# Side-chain replacements in a nanobody against RsfS

The target was ribosomal silencing factor RsfS from Alphaproteobacteria: MPKKKLITIIKDCLEEMKAQDTVILDIKDKSSIADYMVVSSGTSTRHVSSIADKIQRTLKTSSCKNIKVEGLQNCDWVLIDALDVIVNIFKPEVREFYMIEKIWSENLVLDTKKSLGT

The starting nanobody, numbered sequentially rather than by an antibody scheme, was: EVQLVESGGGLVQAGGSLRLFCAASGFTGRVLSTSWLRQAPGKRREWVALILGRAIDLYADSVKDRFTISRDNAKNTVSLQMNSLKPEDTAIYFCARVSQEYSGGESYLGDYWGQGTQVTVSS

Here is the predicted structure of the unmutated complex.
Amino acid sequence: MPKKKLITIIKDCLEEMKAQDTVILDIKDKSSIADYMVVSSGTSTRHVSSIADKIQRTLKTSSCKNIKVEGLQNCDWVLIDALDVIVNIFKPEVREFYMIEKIWSENLVLDTKKSLGT
Amino acid sequence: EVQLVESGGGLVQAGGSLRLFCAASGFTGRVLSTSWLRQAPGKRREWVALILGRAIDLYADSVKDRFTISRDNAKNTVSLQMNSLKPEDTAIYFCARVSQEYSGGESYLGDYWGQGTQVTVSS
């Protein structure tokens, strides 16, 4: 499946399911296995679950094979590994703490982790 | 008590290799990420490599294709294979972990750090 089509399918699922604050990051120069990371939010565990389910079903009908999913048990953070595209669906408080889209920002994430240390 | 302990640091000549290890203990919650960061003298701490969830590796541009982060089958150990080392890789290397822990029926995110291990690359 073309990578741009895969991203479009995922974006359309997120929009249809009313996911919030979607960000798409180009990670080709940072990952050996993936090209894009999608980060988005659901308003509740049930909403996160529904978004994840919609994405999984839609990718399956689009002949996307070997999708791996983590975090469905609690749905505070669901990770969908669609090979070239990695999708993260968070509850907002989990997203704010982790700040996954700021991993590339060496200063902010590191300073926050230091001040929150045990 | 949760702990992260780094090991494997040392002195190596430029072009050489080292393997760092991060041993984790006491964690009972869901691991969101395990990462390596480094701090050179007089500089801010920077991230180096990250495993997100179970298997997704990410690297800083400066180390991609030279460093490999991996998790062994003993689920509480993460390593960093460092090849083609350069003097600018000289730093204290830290292991860090973000996990979702539960206490009193509530979940919270924890951010944990090791003490660091020194890597020195001579020219």

All structures and outcomes below were computed, and none was checked by experiment.

## Q100K

Predicted affinity decreased with Q100K in CDR3, so the starting nanobody remained the working design. Gln100 had hydrogen-bonded to target Asp76. Lysine might seem a natural partner for that acid, but the mutant could not be placed reliably, suggesting that opposite charge alone was not enough.

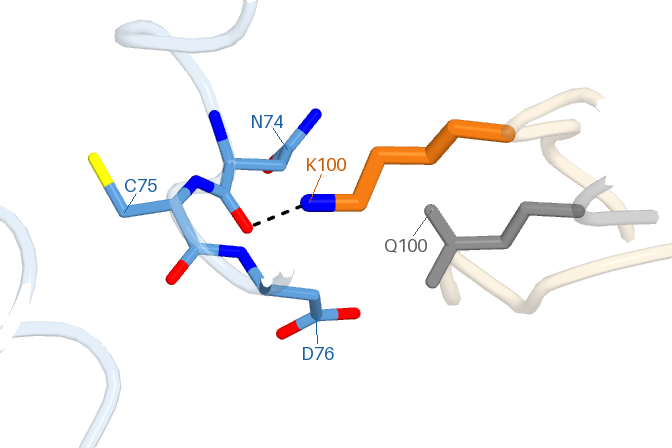
Q100K near target Asn74 and Asp76, with the old side chain gray, the new one orange and target residues blue. These views use one predicted model apiece and draw its polar contacts as dashes; the text goes by what most predictions agree on, which may be fewer bonds.

## A55R

The modelled interface improved with A55R in CDR2, and the replacement was kept. Ala55 had only grazed target Ile33. Arginine packed against it and formed a salt bridge with target Asp81, while binder Leu52 gained contact with target Leu79. A long side chain with a positive tip probably suited this pairing of a hydrophobic residue and an acid.

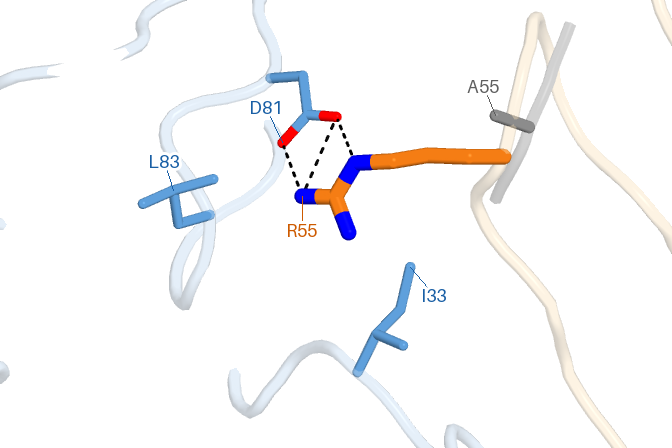
A55R with target Ile33, Asp81 and Leu83.

## L32F and L52A

Combining L32F in CDR1 with L52A in CDR2 put the mutant far behind in the prediction, and it was set aside. Both leucines had rested against target Trp77, with Leu52 also reaching target Leu79 and Ile100. No dependable complex emerged. Alanine may have left a hollow, or phenylalanine may have crowded Trp77, but their effects could not be separated.

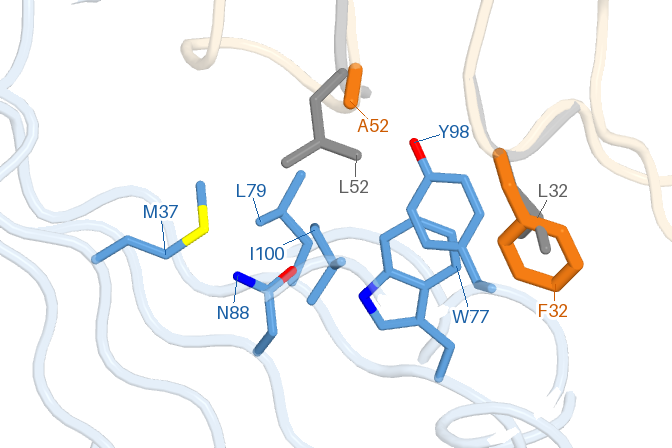
L32F and L52A overlaid on the working design's pose, near target Trp77, Leu79 and Ile100.

## G53D

G53D in CDR2 sharply decreased predicted affinity and was dropped. Gly53 had lain just within reach of target Glu70 and Leu79. The mutant's placement was uncertain, but aspartate plausibly added bulk where there was little room, along with a negative charge beside an acid.

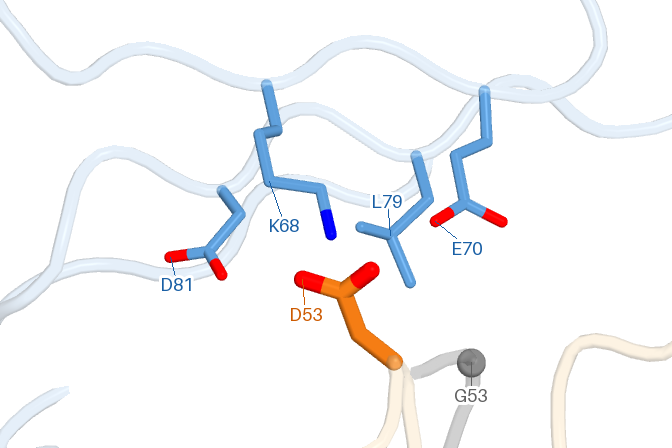
G53D with target Glu70, Leu79 and Asp81.

## D111Y

With D111Y in CDR3, the modelled interface deteriorated severely, so aspartate stayed. Binder Asp111 had packed against target Phe97. Tyrosine could in principle stack on that ring, but no trustworthy arrangement was obtained, and the contacts left the loss unexplained.

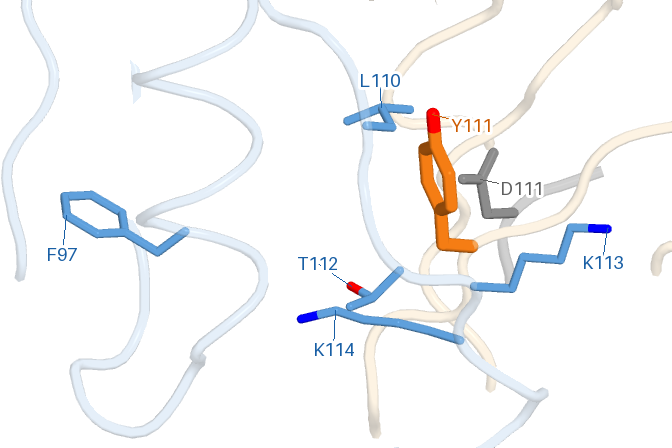
D111Y near target Phe97, Leu110 and Lys113.

## L52K and Q100W

The mutant carrying L52K and Q100W came out far behind in the prediction, and neither replacement was retained. Binder Leu52 had sat among target Trp77, Leu79 and Ile100, while binder Gln100 had hydrogen-bonded to target Asp76. Burying a lysine among hydrophobic residues is usually costly, although without a credible pose the bulky tryptophan remained a suspect too.

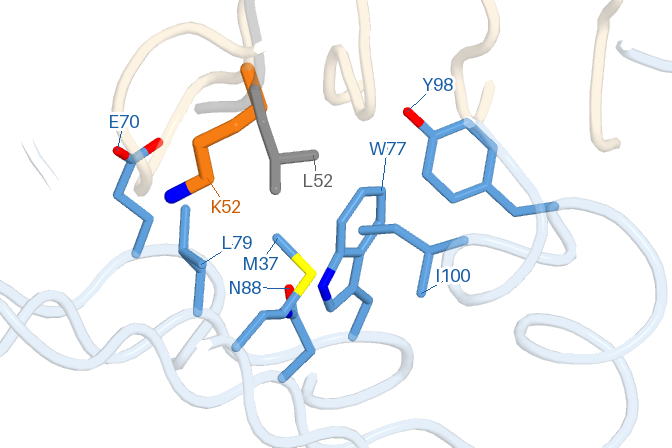
L52K superimposed on the working design's pose, among target Trp77, Leu79 and Ile100.

## L32G

L32G decreased predicted affinity, leaving the working design unchanged. Where leucine had packed against target Trp77, glycine hardly reached it. The nanobody shifted, its Arg54 gaining a salt bridge to target Glu70 and its Asp57 losing a hydrogen bond to the backbone of target Ser32. Position 32 apparently needed a side chain to cover the tryptophan ring.

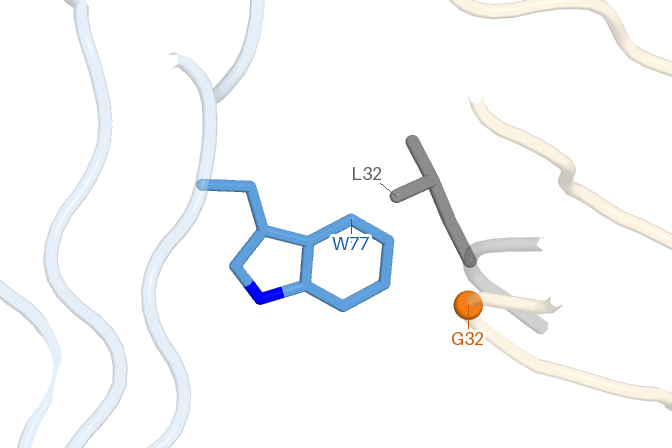
L32G beside target Trp77.

## V98W

Predicted affinity was essentially unchanged by V98W in CDR3, and valine was retained. Val98 had contacted target Tyr98. Tryptophan kept that contact and added target Trp77, while binder Ile56 picked up target Asp81. The larger ring seemed to fit, but its extra packing brought no computed advantage.

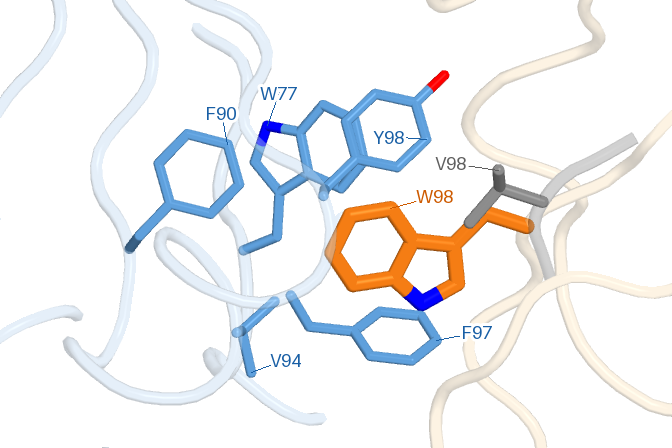
V98W among target Trp77, Phe97 and Tyr98.

## R30S and L32Y

Together, R30S and L32Y in CDR1 improved the modelled interface, and both entered the working design. Arg30 had hydrogen-bonded to the backbone of target Trp77, whereas serine merely brushed target Glu70. Tyr32 now supplied a bond to that backbone, preserved the packing on Trp77 and reached target Gly71.

The pose shifted as well. Binder Trp47, Arg55 and Ile56 gained contacts with target Leu110, Leu83 and Asp81, respectively, and the backbone of binder Arg54 lost its bond to Glu70. Neither replacement could be credited alone.

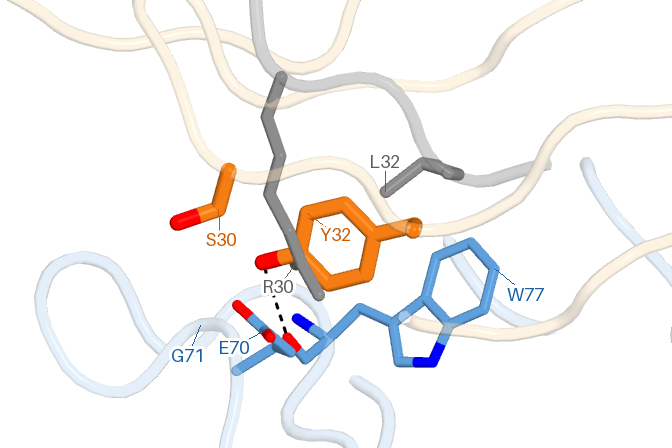
R30S and L32Y with target Glu70, Gly71 and Trp77.

## R55K and D57I

A large decrease in predicted affinity followed R55K and D57I in CDR2, and the pair was discarded. Arg55 had formed a salt bridge with target Asp81 and a hydrogen bond to the backbone of target Leu83. Asp57 had hydrogen-bonded to target Ser31 and Ser32. The mutant had no reliable pose. Lysine keeps the charge but lacks arginine's spread of donors, and isoleucine's side chain cannot hydrogen-bond, so either could have been responsible.

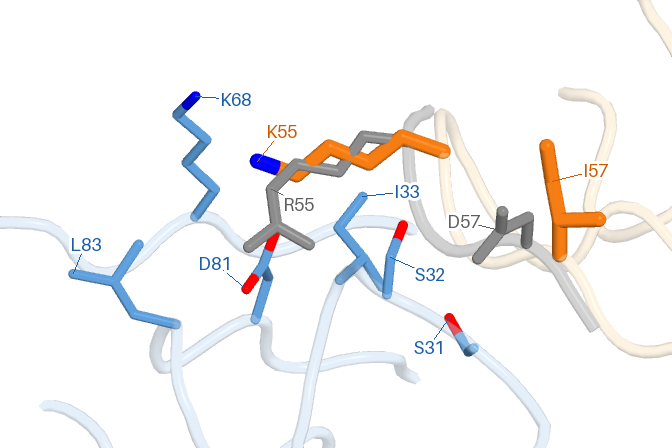
R55K and D57I near target Ser31, Ser32, Asp81 and Leu83.

## Y32L and Q100D

Y32L with Q100D came out ahead in the prediction and became the working design. The restored leucine gave up tyrosine's hydrogen bond but packed against target Glu70, Gly71 and Trp77. Gln100 had by now only skimmed target Asn74, whereas aspartate settled against that loop and hydrogen-bonded to the backbone of Gln73 and Asn74.

Binder Ser30 also gained a bond to the Gly71 backbone, although binder Leu52 lost target Leu79 and binder Ser107 lost its bond to Asn74. Carboxylates pair well with backbone amides, which may explain the gain, but Q100D was never tested alone.

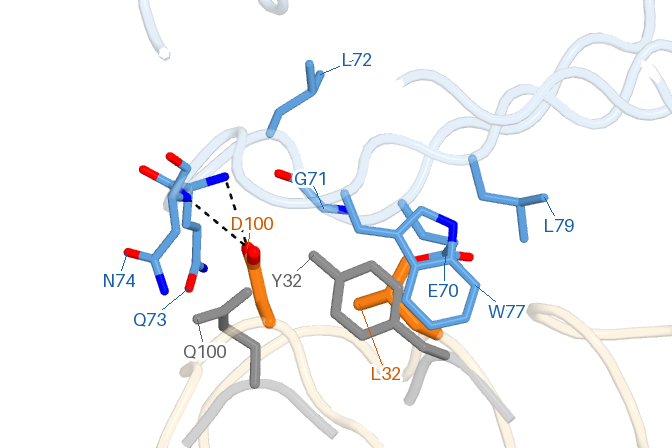
Y32L and Q100D with target Glu70, Gly71, Gln73, Asn74 and Trp77.

## Y108E and D111L

The CDR3 pair Y108E and D111L finished about level in the prediction and was not adopted. Tyr108 had lacked a lasting contact, and glutamate scarcely met target Asn74. Leucine at binder position 111 exchanged aspartate's hydrogen bond and packing with target Tyr98 for contacts with target Phe97 and Leu110. Binder Asp100 also lost its packing on target Gly71 and its bond to target Gln73, so the gains and losses may have cancelled.

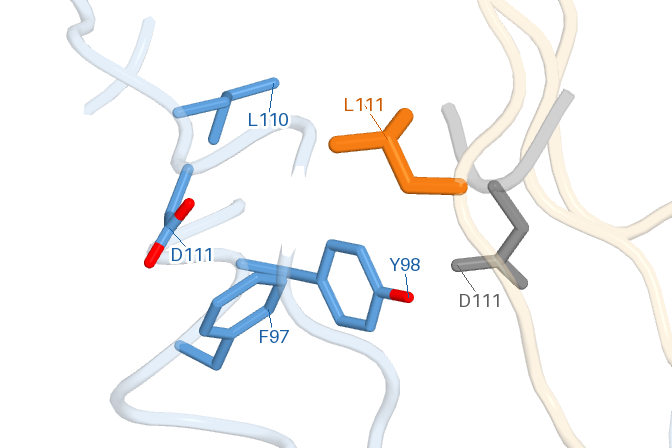
D111L near target Phe97, Tyr98 and Leu110.

## I56V

Predicted affinity increased with I56V in CDR2, which was carried forward. Ile56 had packed against target Ala34, Asp81 and Ile86. Valine, one carbon smaller, kept the hydrophobic partners and let go of the acid, while binder Leu52 regained target Leu79. The trimmed side chain perhaps allowed the loop to sit more comfortably.

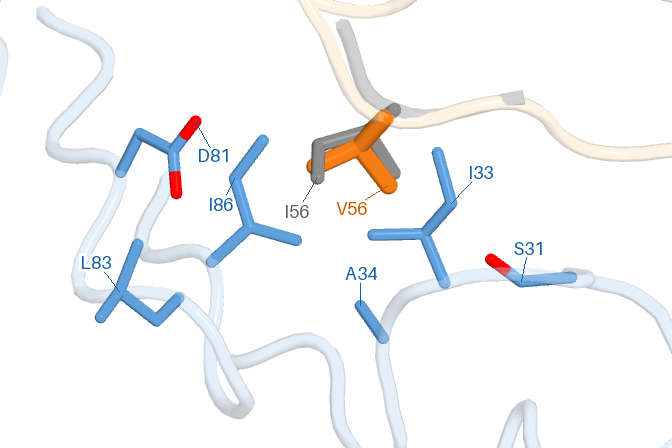
I56V with target Ala34, Asp81 and Ile86.

## Y102L

The modelled interface held steady with Y102L in CDR3, so tyrosine stayed. Tyr102 had made only glancing contact with target Gln73, and leucine found no consistent partner. Binder Ser107 lost its packing on target Asn74, and binder Asp111 its bond to target Tyr98. Position 102 appeared peripheral in this design.

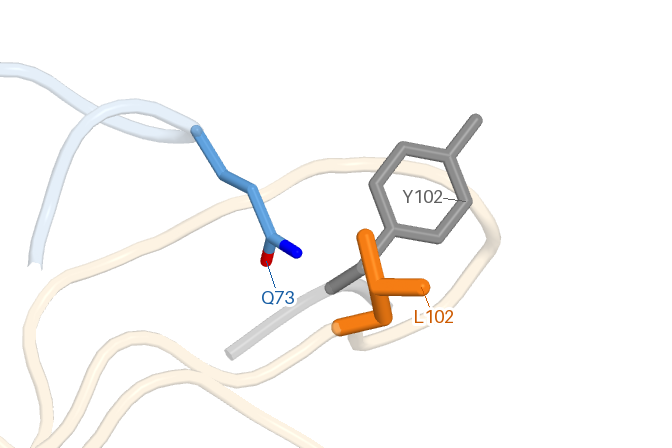
Y102L beside target Gln73.

## L32W and L109H

L32W in CDR1 and L109H in CDR3 made the modelled interface deteriorate markedly, and both were rejected. Leu32 had lain against target Glu70, Gly71 and Trp77, but tryptophan only grazed Trp77. Leu109 had packed against target Asp76, whereas histidine made no stable contact.

The nanobody moved, gaining contacts such as its Val31 against Trp77, but binder Ser30, Val56 and Asp57 each lost an interaction. Tryptophan may have been too large for a site that had accepted tyrosine, though histidine could also have contributed.

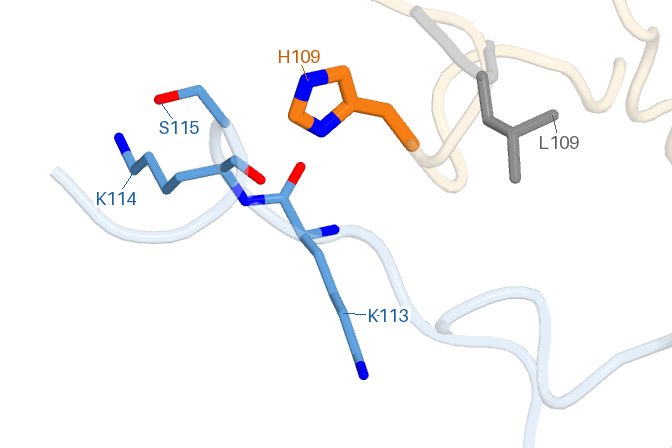
L109H near target Lys113, Lys114 and Ser115, with the earlier binder overlaid on the mutant's pose.

## R54N and L58Q

Predicted affinity decreased steeply with R54N and L58Q in CDR2, so the working design stood. Arg54 had formed a salt bridge with target Glu70, which the shorter, neutral asparagine hardly touched. Leu58 had packed against target Ile27, Lys30 and Trp104, but glutamine made only faint contacts there. The pose shifted, bringing binder Leu109 onto target Tyr98. The lost charge pair, the lost packing or both probably outweighed that addition.

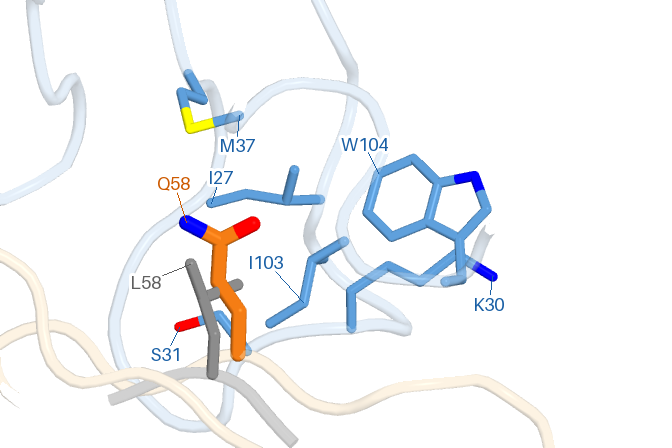
L58Q among target Ile27, Lys30 and Trp104.

## The resulting design

The best design carried R30S, A55R, I56V and Q100D, with leucine back at position 32. It came out far ahead of the start in the prediction, with a confidently modelled interface.

Its sequence was: EVQLVESGGGLVQAGGSLRLFCAASGFTGSVLSTSWLRQAPGKRREWVALILGRRVDLYADSVKDRFTISRDNAKNTVSLQMNSLKPEDTAIYFCARVSDEYSGGESYLGDYWGQGTQVTVSS

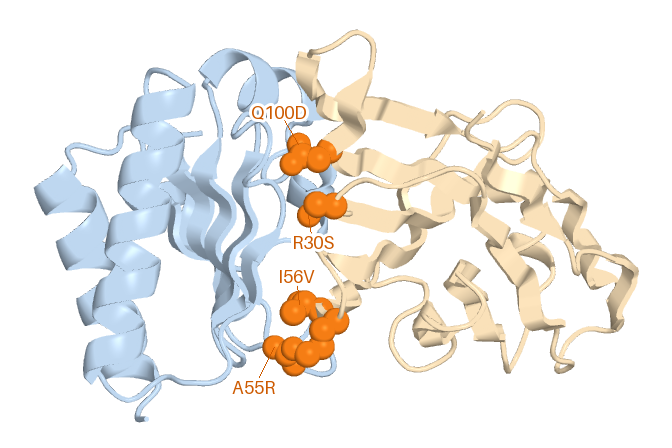
The whole complex, with RsfS pale blue, the nanobody pale orange and the side chains from R30S, A55R, I56V and Q100D as orange spheres.

## What the predictions favored against RsfS

The predictions favored moderately sized aliphatic side chains over the target's strands: binder Leu32, Leu52 and Val98 around target Trp77, and binder Val56 against target Ile86. Binder Trp47, Leu50 and Leu58 covered a further hydrophobic patch at target Trp104.

Around this packing, the preferred design paired binder Arg54, Arg55 and Asp61 with target Glu70, Asp81 and Lys30, respectively. Of these, only Arg55 had its benefit isolated. Short polar side chains appeared to suit the target's loops, with binder Asp57 bonding to target Ser31 and Ser32, and binder Ser30 and Asp100 to the target stretch from Glu70 to Asn74.

On the binder, the predictions disfavored glycine at 32, aspartate at 53, lysine at 100 and tyrosine at 111. Paired replacements that removed Leu52, Arg54 with Leu58, Arg55 with Asp57, or Leu32 with Leu109 also fared badly, although individual blame remained uncertain. Extra bulk at 98 and the replacements tried at 102 and 108 offered no predicted gain.